User: The target is a cadherin domain of human protocadherin-16: QAGSLDLQIDEEQPAGTLIGDISAGLPAGTAAPLMYFISAQEGSGVGTDLAIDEHSGVVRTARVLDREQRDRYRFTAVTPDGATVEVTVRVADINDHAPAF

The starting antibody Fv is: VH: EVQLVQSGAEVKKPGASVKVSCKASGYTFTKHFIHWVRQAPGQGLEWIGGILPKIYATKYRQKFQGRVTMTADTSTSTVYMELSSLRSEDTAVYYCARNNVSHRGRRQKVFFDVWGQGTLVTVSS VL: DVQVTQSPSSLSASVGDRVTITCRSSQSNLDDKYEPYASWYLHKPGKAPQLLIYETSTRASGVPDRFSGSGSGTDFTLTISSLQPEDFATYYCMQVIYSLWTFGQGTKVEIK

Computed backbone of the complex, before any changes:
């Protein structure tokens, strides 16, 4: 079964900033995968700009992200039972957030 | 019936490459990893790596990284393992095995439920 | 790297004997979100390995009830309650820790 997960992080956050958890793209009640296998295109920036913990599924920044250089990242996470999650991480402009009045 | 049928024995010289096939039947080929495990003479079982045919995702034991390539052909339900730069210590029986997963408990648990018959690869000068 | 050690490496036994084989990893994640487990395989020369036990204690389909598995943490055990002639083989445990499929070195069970 295939899942889809859209995550967002503001640009200019420090390396190590939490972005999300791949498990959010799996069906509710699913036993936690032992690990995730990550597949991404060469040159996509996933391996250099994101830190993905293959055991837990936690996704963090690996460096300070710059939306002008790259505004999104895409990868597929695969569980040992063959389920897939298509993950998109969008980098938001820090000025994209409207103030709450 | 789930079956994994492997290609026949190979004799190779040091420095050559070998490509072993594993044809699957009796299940949805793309939904299970296929792993490769070898046994050298007088030695135990050694995991080499695995592939998920659906998206060609692979994982290799570090010792084999750079020498092993696993591929899949979904039209024939066949996985291949190619090992390059062969040495005499690569002489072994090579098995493919289907990964299966138990979903009981809080964590998925993996095991190898179906194995191919093995392929003897002999590397000799 | 995590290593998996079986004990004993070999043993001699007679038909009808009770046989116990242990499997110990050099390290385990004791966090309760990581549930340690083992699987057990029987292997005879010239044959494919055969799954006996998965998820520590569950017998694979068609495996006789004389085979049982137990354990937790880093230590797991395979027991054959009454050894039969077809059980003379080499037995392997396998553990998967942090994406590494690791077999023990094997336990050869020989006829006395």
């Amino acid at each position: 079964q295939a899942g889809s997960l859209d995550l967002q992080i503001d640009e200019e956050q420090p390396a190590g900033t939490l972005i999300g958890d791949i498990s959010a793209g799996l069906p509710a009640g699913t036993a936690a995968p032992l690990m995730y296998f990550i597949s991404a295109q060469e040159g996509s920036g996933v391996g250099t700009d994101l830190a993905i913990d293959e055991h837990s599924g936690v996704v963090r920044t690996a460096r300070v992200l710059d939306r002008e250089q790259r505004d999104r990242y895409r990868f597929t996470a695969v569980t040992p039972d063959g389920a897939t999650v298509e993950v998109t991480v969008r980098v938001a402009d820090i000025n994209d957030h409207a103030p709450a009045f | 019936e789930v079956q994994l049928v492997q290609s026949g024995a190979e004799v190779k010289k040091p420095g050559a490459s070998v490509k072993v096939s594993c044809k699957a039947s009796g299940y949805t080929f793309t939904k299970h990893f296929i792993h490769w495990v070898r046994q050298a003479p007088g030695q135990g079982l050694e995991w080499i790596g695995g592939i998920l045919p659906k998206i060609y995702a692979t994982k290799y034991r570090q010792k084999f990284q750079g020498r092993v390539t696993m591929t899949a052909d979904t039209s024939t339900s066949t996985v291949y393992m190619e090992l390059s730069s062969l040495r005499s210590e690569d002489t072994a029986v090579y098995y493919c095995a289907r990964n299966n997963v138990s979903h009981r408990g809080r964590r998925q648990k993996v095991f190898f439920d179906v194995w191919g018959q093995g392929t003897l690869v002999t590397v000799s000068s | 790297d995590v290593q998996v050690t079986q004990s004993p490496s070999s043993l001699s036994a007679s038909v009808g004997d009770r046989v116990t084989i242990t499997c110990r990893s050099s390290q385990s994640n004791l966090d309760d979100k990581y549930e340690p487990y083992a699987s057990w395989y029987l292997h005879k020369p010239g044959k494919a390995p055969q799954l006996l036990i998965y998820e520590t204690s569950t017998r694979a389909s068609g495996v006789p009830d004389r085979f049982s598995g137990s354990g937790s943490g880093t230590d797991f055990t395979l027991t054959i309650s009454s050894l039969q002639p077809e059980d003379f083989a080499t037995y392997y445990c396998m553990q998967v820790i942090y994406s590494l499929w690791t077999f023990g070195q094997g336990t050869k069970v020989e006829i006395k």

Where do they meet?

Model: The site spans target strands carrying Phe37, Ser39, Thr76, Val78 and Gly82, and loops at Ala31 to Met35, Glu54 to His55 and Pro80 to Asp81. All structures and binding effects here are computed, not measured, and may be mistaken. HC and LC mark the antibody's heavy and light chains, and residues without a chain label belong to the target. Numbering is sequential along each chain. Each variant is built on and compared with the reference, the best design so far.

User: What does HC Gln108→Gly do?

Model: HC Gln108, in CDR-H3, rests against Ala31 and Pro33 and hydrogen-bonds to the backbones of Ala31 and Ala32. The mutation is predicted to be strongly damaging. No reliable pose emerges, but losing the side chain and loosening the loop could both contribute.

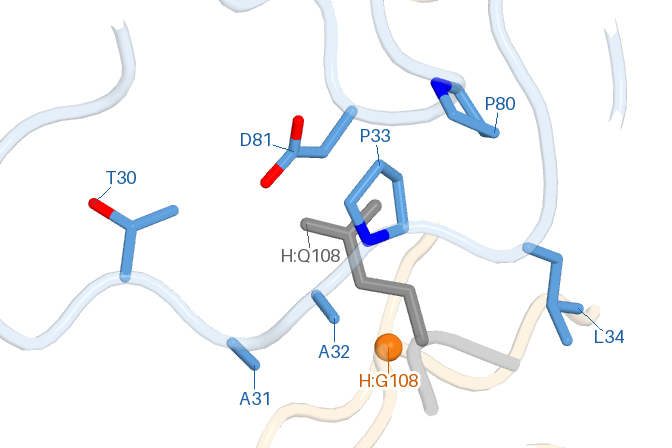
HC Gln108→Gly near Ala31, Ala32 and Pro33, with the old side chain gray, the new residue orange and the target blue. These views use one predicted model apiece and draw its polar contacts as dashes; the text counts only contacts that most of the models share.

User: And HC Val101→Trp + LC Ser99→Tyr?

Model: HC Val101 in CDR-H3 touches Pro80 and Asp81, while LC Ser99 in CDR-L3 touches Met35. This pair is predicted to be damaging. Its placement is uncertain; either large ring might crowd the interface.

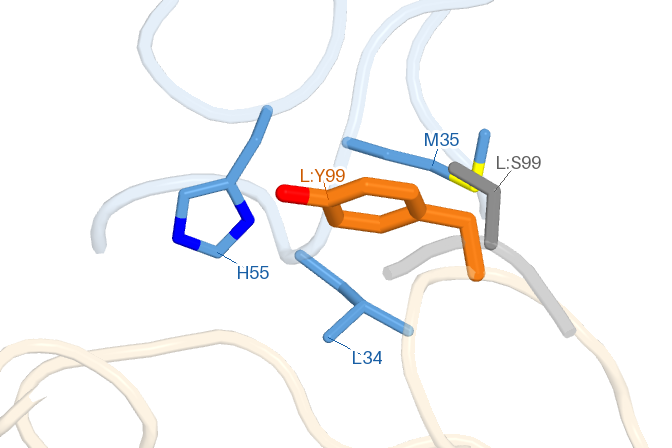
LC Ser99→Tyr beside Leu34, Met35 and His55.

User: What about HC Val101→Ile + HC Arg106→Ser?

Model: The valine sits on Pro80 and Asp81, and HC Arg106, further along CDR-H3, pairs its backbone with that of Ala32. Changing both is predicted to be damaging. Without a dependable pose, contacts cannot explain why.

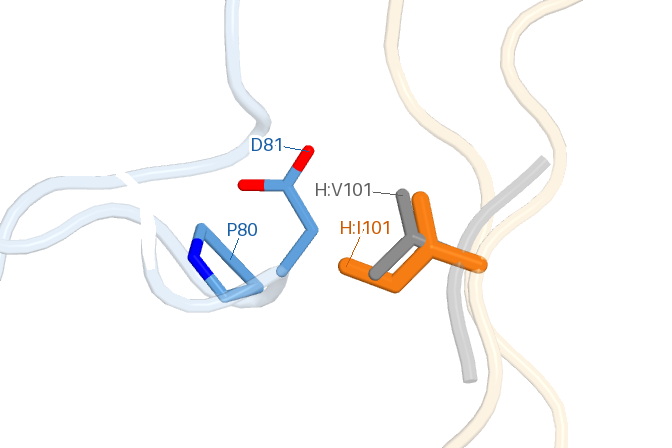
HC Val101→Ile beside Pro80 and Asp81.

User: How does HC Ile55→Trp + HC Gln108→Lys fare?

Model: HC Ile55 in CDR-H2 lies over Thr76 and Val78, and the glutamine holds the Ala31 to Pro33 stretch. The variant is predicted to be strongly damaging. It cannot be placed reliably, and added bulk, added charge or both could be responsible.

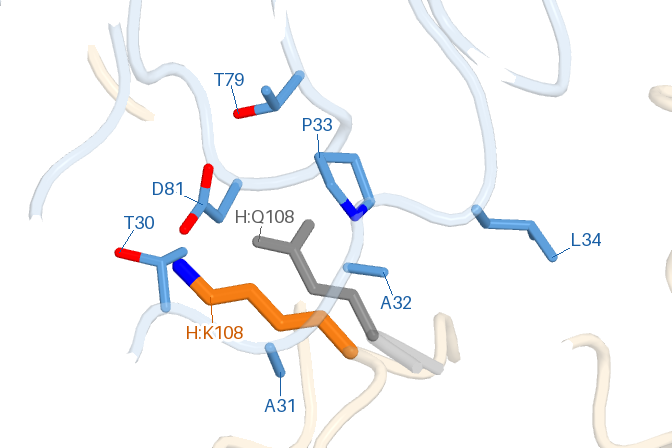
HC Gln108→Lys, laid onto the reference's pose, near Ala31, Ala32, Pro33 and Asp81.

User: What happens with HC Leu52→Phe?

Model: This CDR-H2 leucine contacts Val78 and Gly82. Phenylalanine is predicted to be advantageous, and the variant becomes the reference. The ring keeps both partners, perhaps covering the flat surface at the glycine more fully. Elsewhere, HC Ile55 gains a backbone hydrogen bond to Ser39, and HC Gln108 settles against Asp81.

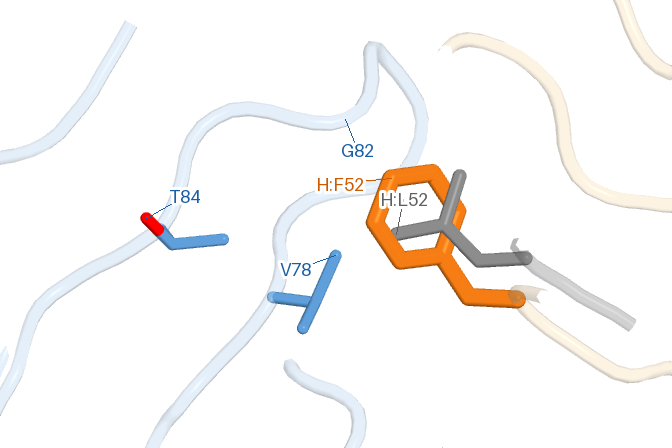
HC Leu52→Phe beside Val78, Gly82 and Thr84.

User: And HC Lys31→His?

Model: The lysine, in CDR-H1, only grazes Asp81 and Gly82. Its replacement is predicted to be tolerated, with essentially no change, so the reference stays. Histidine just brushes Asp81, suggesting a peripheral position.

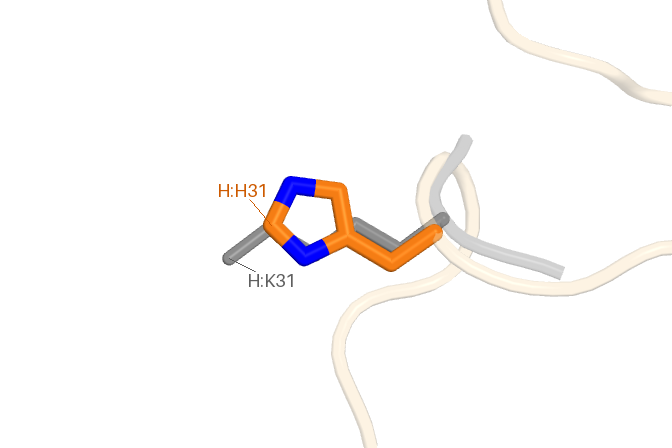
HC Lys31→His, with no target residue near enough to draw.

User: What about HC Ala57→Val + HC Asn99→Asp?

Model: HC Ala57 in CDR-H2 lightly touches Phe37, Ser39 and Val78, and HC Asn99 in CDR-H3 hydrogen-bonds to the Pro80 backbone. The combination is predicted to be tolerated, about level with the reference, and is not carried forward. The valine meets Phe37 and HC Val110 reaches Leu34, but the aspartate has no stable partner. The HC Ile55 bond to Ser39 and the HC Gln108 packing against Asp81 also disappear. Gains and losses may cancel.

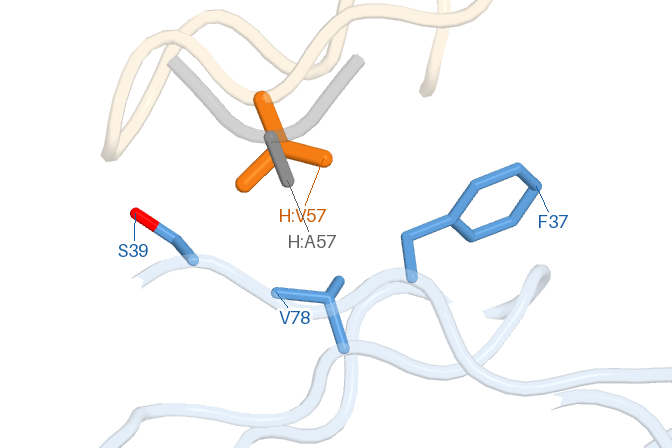
HC Ala57→Val among Phe37, Ser39 and Val78.

User: And HC Asn99→Asp + LC Val96→Ala?

Model: The asparagine bonds to the Pro80 backbone, while LC Val96 in CDR-L3 skims Met35. Together, the mutations are predicted to be damaging. Aspartate only grazes Pro80 and alanine hardly reaches Leu34, although LC Tyr34 gains packing and a hydrogen bond with His55. Charged aspartate cannot donate a hydrogen bond as asparagine does, a cost that may go uncompensated here, but the smaller LC side chain could also matter.

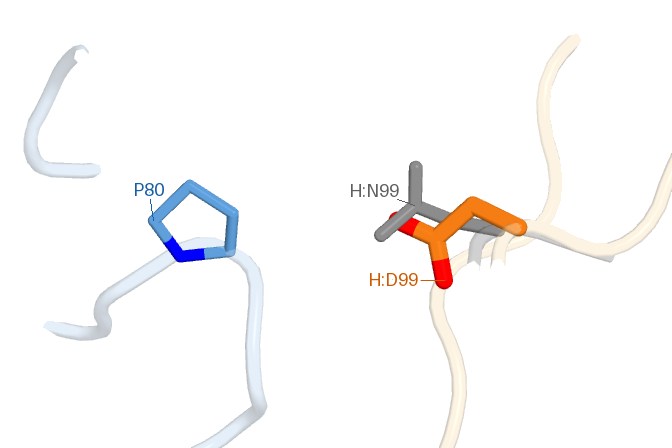
HC Asn99→Asp beside Pro80.

User: What does HC Val101→Ile do alone?

Model: The valine still lies against Pro80 and Asp81. Adding this one carbon is predicted to be strongly damaging. Isoleucine keeps both contacts and HC Val110 gains Leu34, yet HC Gln108 loses its hydrogen bond and packing with Ala31. The extra bulk may shift CDR-H3, so a conservative mutation is felt further along the loop.

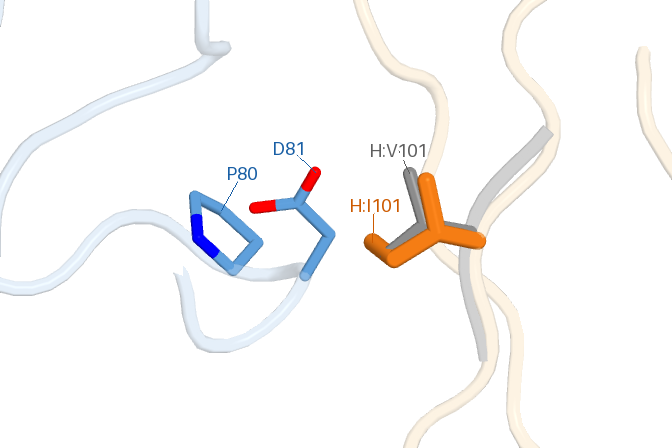
HC Val101→Ile next to Pro80 and Asp81.

User: How about HC Phe52→Val?

Model: The ring covers Val78 and Gly82. Valine is predicted to be damaging. It touches Phe37 instead, while HC Phe33 picks up Thr79. It is probably too short to span the ring's patch.

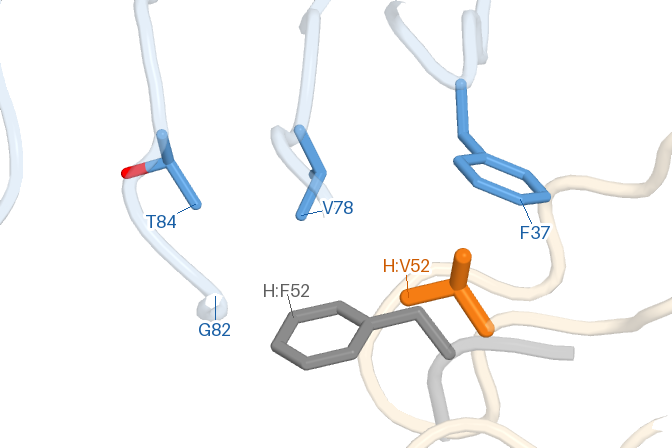
HC Phe52→Val with Phe37, Val78, Gly82 and Thr84.

User: And HC Phe52→Leu + HC Lys59→Gln?

Model: Alongside the ring on Val78 and Gly82, HC Lys59 in CDR-H2 leans on Phe37 and forms a salt bridge with Glu54. The double mutation is predicted to be damaging. Leucine retains only Val78, glutamine keeps Phe37 without the salt bridge, and HC Ile55 loses its Ser39 bond. Since leucine is already the less favored residue at HC 52, the salt bridge's own worth is unclear.

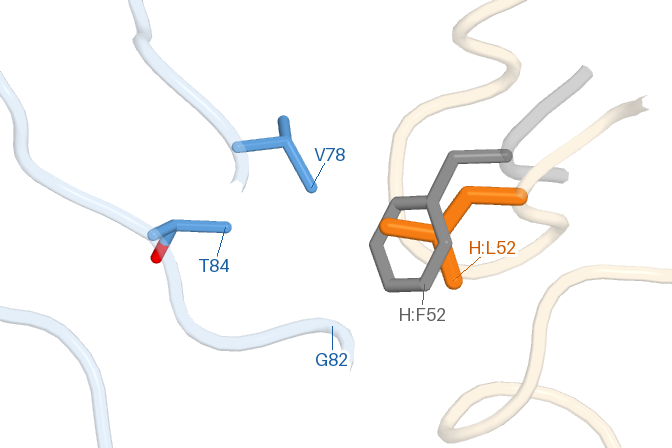
HC Phe52→Leu beside Val78, Gly82 and Thr84.

User: What happens with HC Phe52→Tyr?

Model: Phenylalanine's partners are again Val78 and Gly82. Tyrosine is predicted to be tolerated, making no clear difference, and the reference is unchanged. It preserves both contacts and adds a hydrogen bond to the Gly82 backbone. The ring seems to be what counts; the bond may merely repay the cost of taking the hydroxyl out of water.

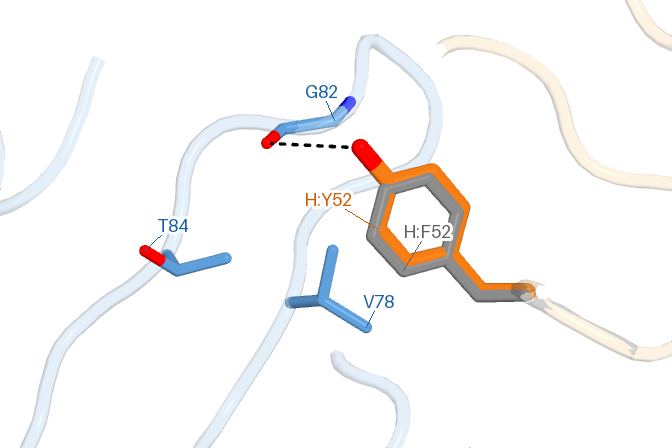
HC Phe52→Tyr beside Val78, Gly82 and Thr84.

User: What about HC Gln108→His?

Model: In this reference, the glutamine touches Ala31, Pro33 and Asp81, and hydrogen-bonds to Asp81 and the backbones of Ala31 and Ala32. Histidine is predicted to be damaging. It maintains the hold on Ala31 to Pro33 and adds packing against Ala32, but loses Asp81. Glutamine's flexible amide may be better at bridging the two target loops.

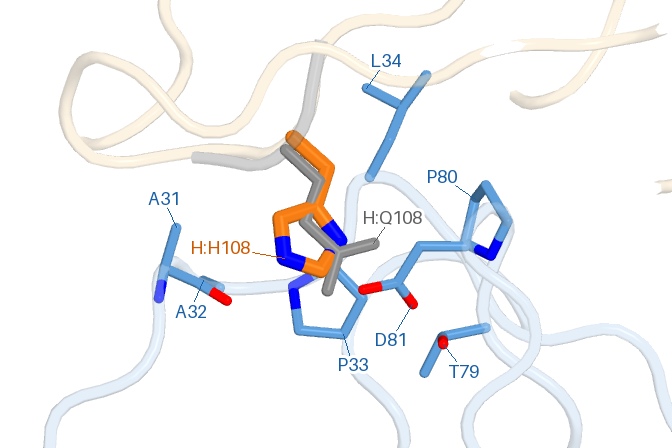
HC Gln108→His near Ala31, Ala32, Pro33 and Asp81.

User: How does HC Asn99→Leu + LC Ser99→Val fare?

Model: The asparagine bonds to the Pro80 backbone, and the serine contacts Met35. This variant is predicted to be strongly advantageous and becomes the reference. Leucine rests on Pro80, while valine reaches Met35, Glu54 and His55. HC Ala57 gains Val78, HC Val110 gains Leu34 and LC Tyr34 gains His55, although HC Gln108 loses its Ala31 bond and Asp81 packing. Broader nonpolar packing plausibly outweighs the lost bonds, but neither mutation can be credited alone.

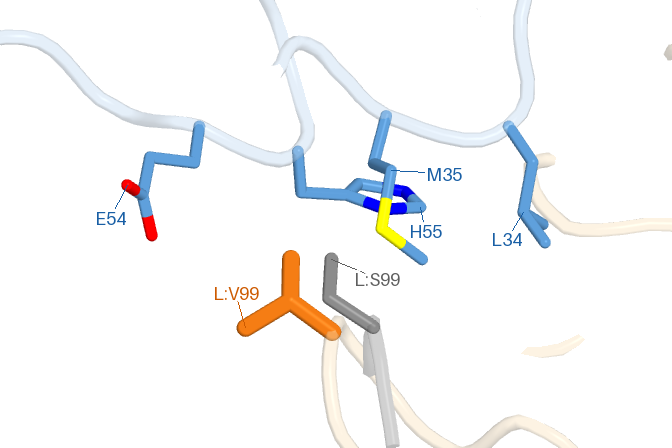
LC Ser99→Val among Leu34, Met35, Glu54 and His55.

User: And HC Phe33→Leu + HC Arg107→Tyr?

Model: HC Phe33 in CDR-H1 contacts Phe37, Val78 and Pro80; HC Arg107 in CDR-H3 touches Leu34 and hydrogen-bonds to the Pro33 backbone. The pair is predicted to be advantageous, giving a new reference. Leucine keeps Phe37 and Pro80, and tyrosine lies against Ala32 and Leu34 without the Pro33 bond. HC Gln108 regains its Ala31 bond, HC His103 meets Ala31, and HC Ala57 trades Val78 for Phe37. HC Val110 loses Leu34, and LC Tyr34 loses His55. CDR-H3 may sit better overall, though the two mutations' effects cannot be separated.

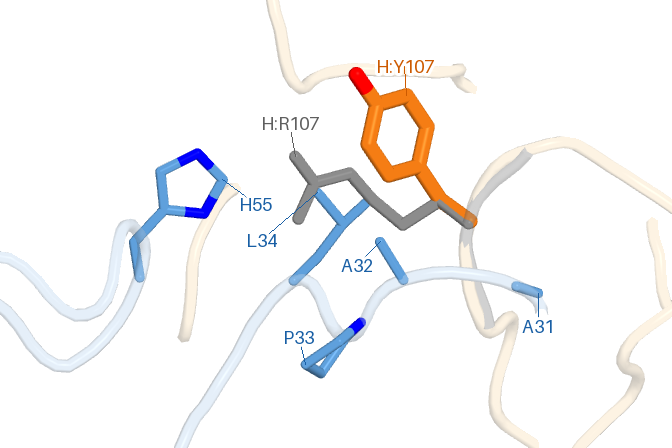
HC Arg107→Tyr near Ala31, Ala32, Pro33, Leu34 and His55.

User: Which design comes out best overall?

Model: It carries HC Phe33→Leu + HC Leu52→Phe + HC Asn99→Leu + HC Arg107→Tyr + LC Ser99→Val. Relative to the start, this set is predicted to be strongly advantageous, with a confidently modelled interface.

Its sequence is: VH: EVQLVQSGAEVKKPGASVKVSCKASGYTFTKHLIHWVRQAPGQGLEWIGGIFPKIYATKYRQKFQGRVTMTADTSTSTVYMELSSLRSEDTAVYYCARLNVSHRGRYQKVFFDVWGQGTLVTVSS VL: DVQVTQSPSSLSASVGDRVTITCRSSQSNLDDKYEPYASWYLHKPGKAPQLLIYETSTRASGVPDRFSGSGSGTDFTLTISSLQPEDFATYYCMQVIYVLWTFGQGTKVEIK

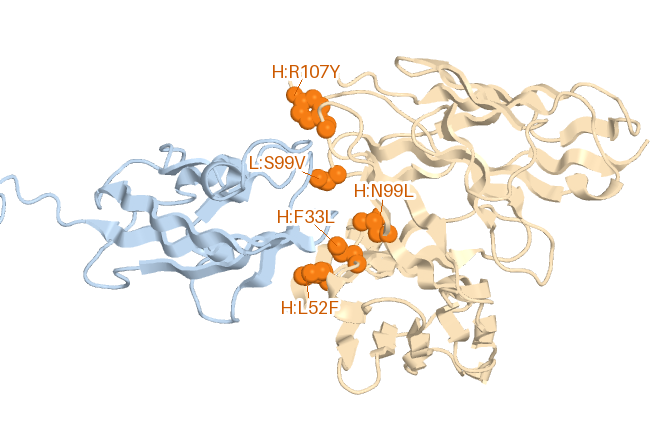
The final complex, with the target pale blue, the antibody pale orange and side chains that differ from the start as orange spheres.

User: What does this target want from a binder?

Model: The predictions favor closely fitted nonpolar side chains, supported by hydrogen bonds from CDR-H3. Single mutations give the clearest preferences: phenylalanine or tyrosine at HC 52 over Val78 and Gly82, valine at HC 101 against Pro80 and Asp81, and glutamine at HC 108 linking the Ala31 loop to Asp81.

Paired mutations support leucine at HC 99 on Pro80 with valine at LC 99 by Met35 and His55, and leucine at HC 33 on Phe37 and Pro80 with tyrosine at HC 107 on Ala32 and Leu34. The best model also has HC Lys59 paired with Glu54 and HC His103 bonded to Asp81, though neither is tested alone.

The predictions argue against smaller aliphatic residues at HC 52, extra bulk at HC 101 and replacing HC Gln108. Aspartate at HC 99 and large rings at HC 55 or LC 99 also look unpromising, though that evidence comes only from combinations.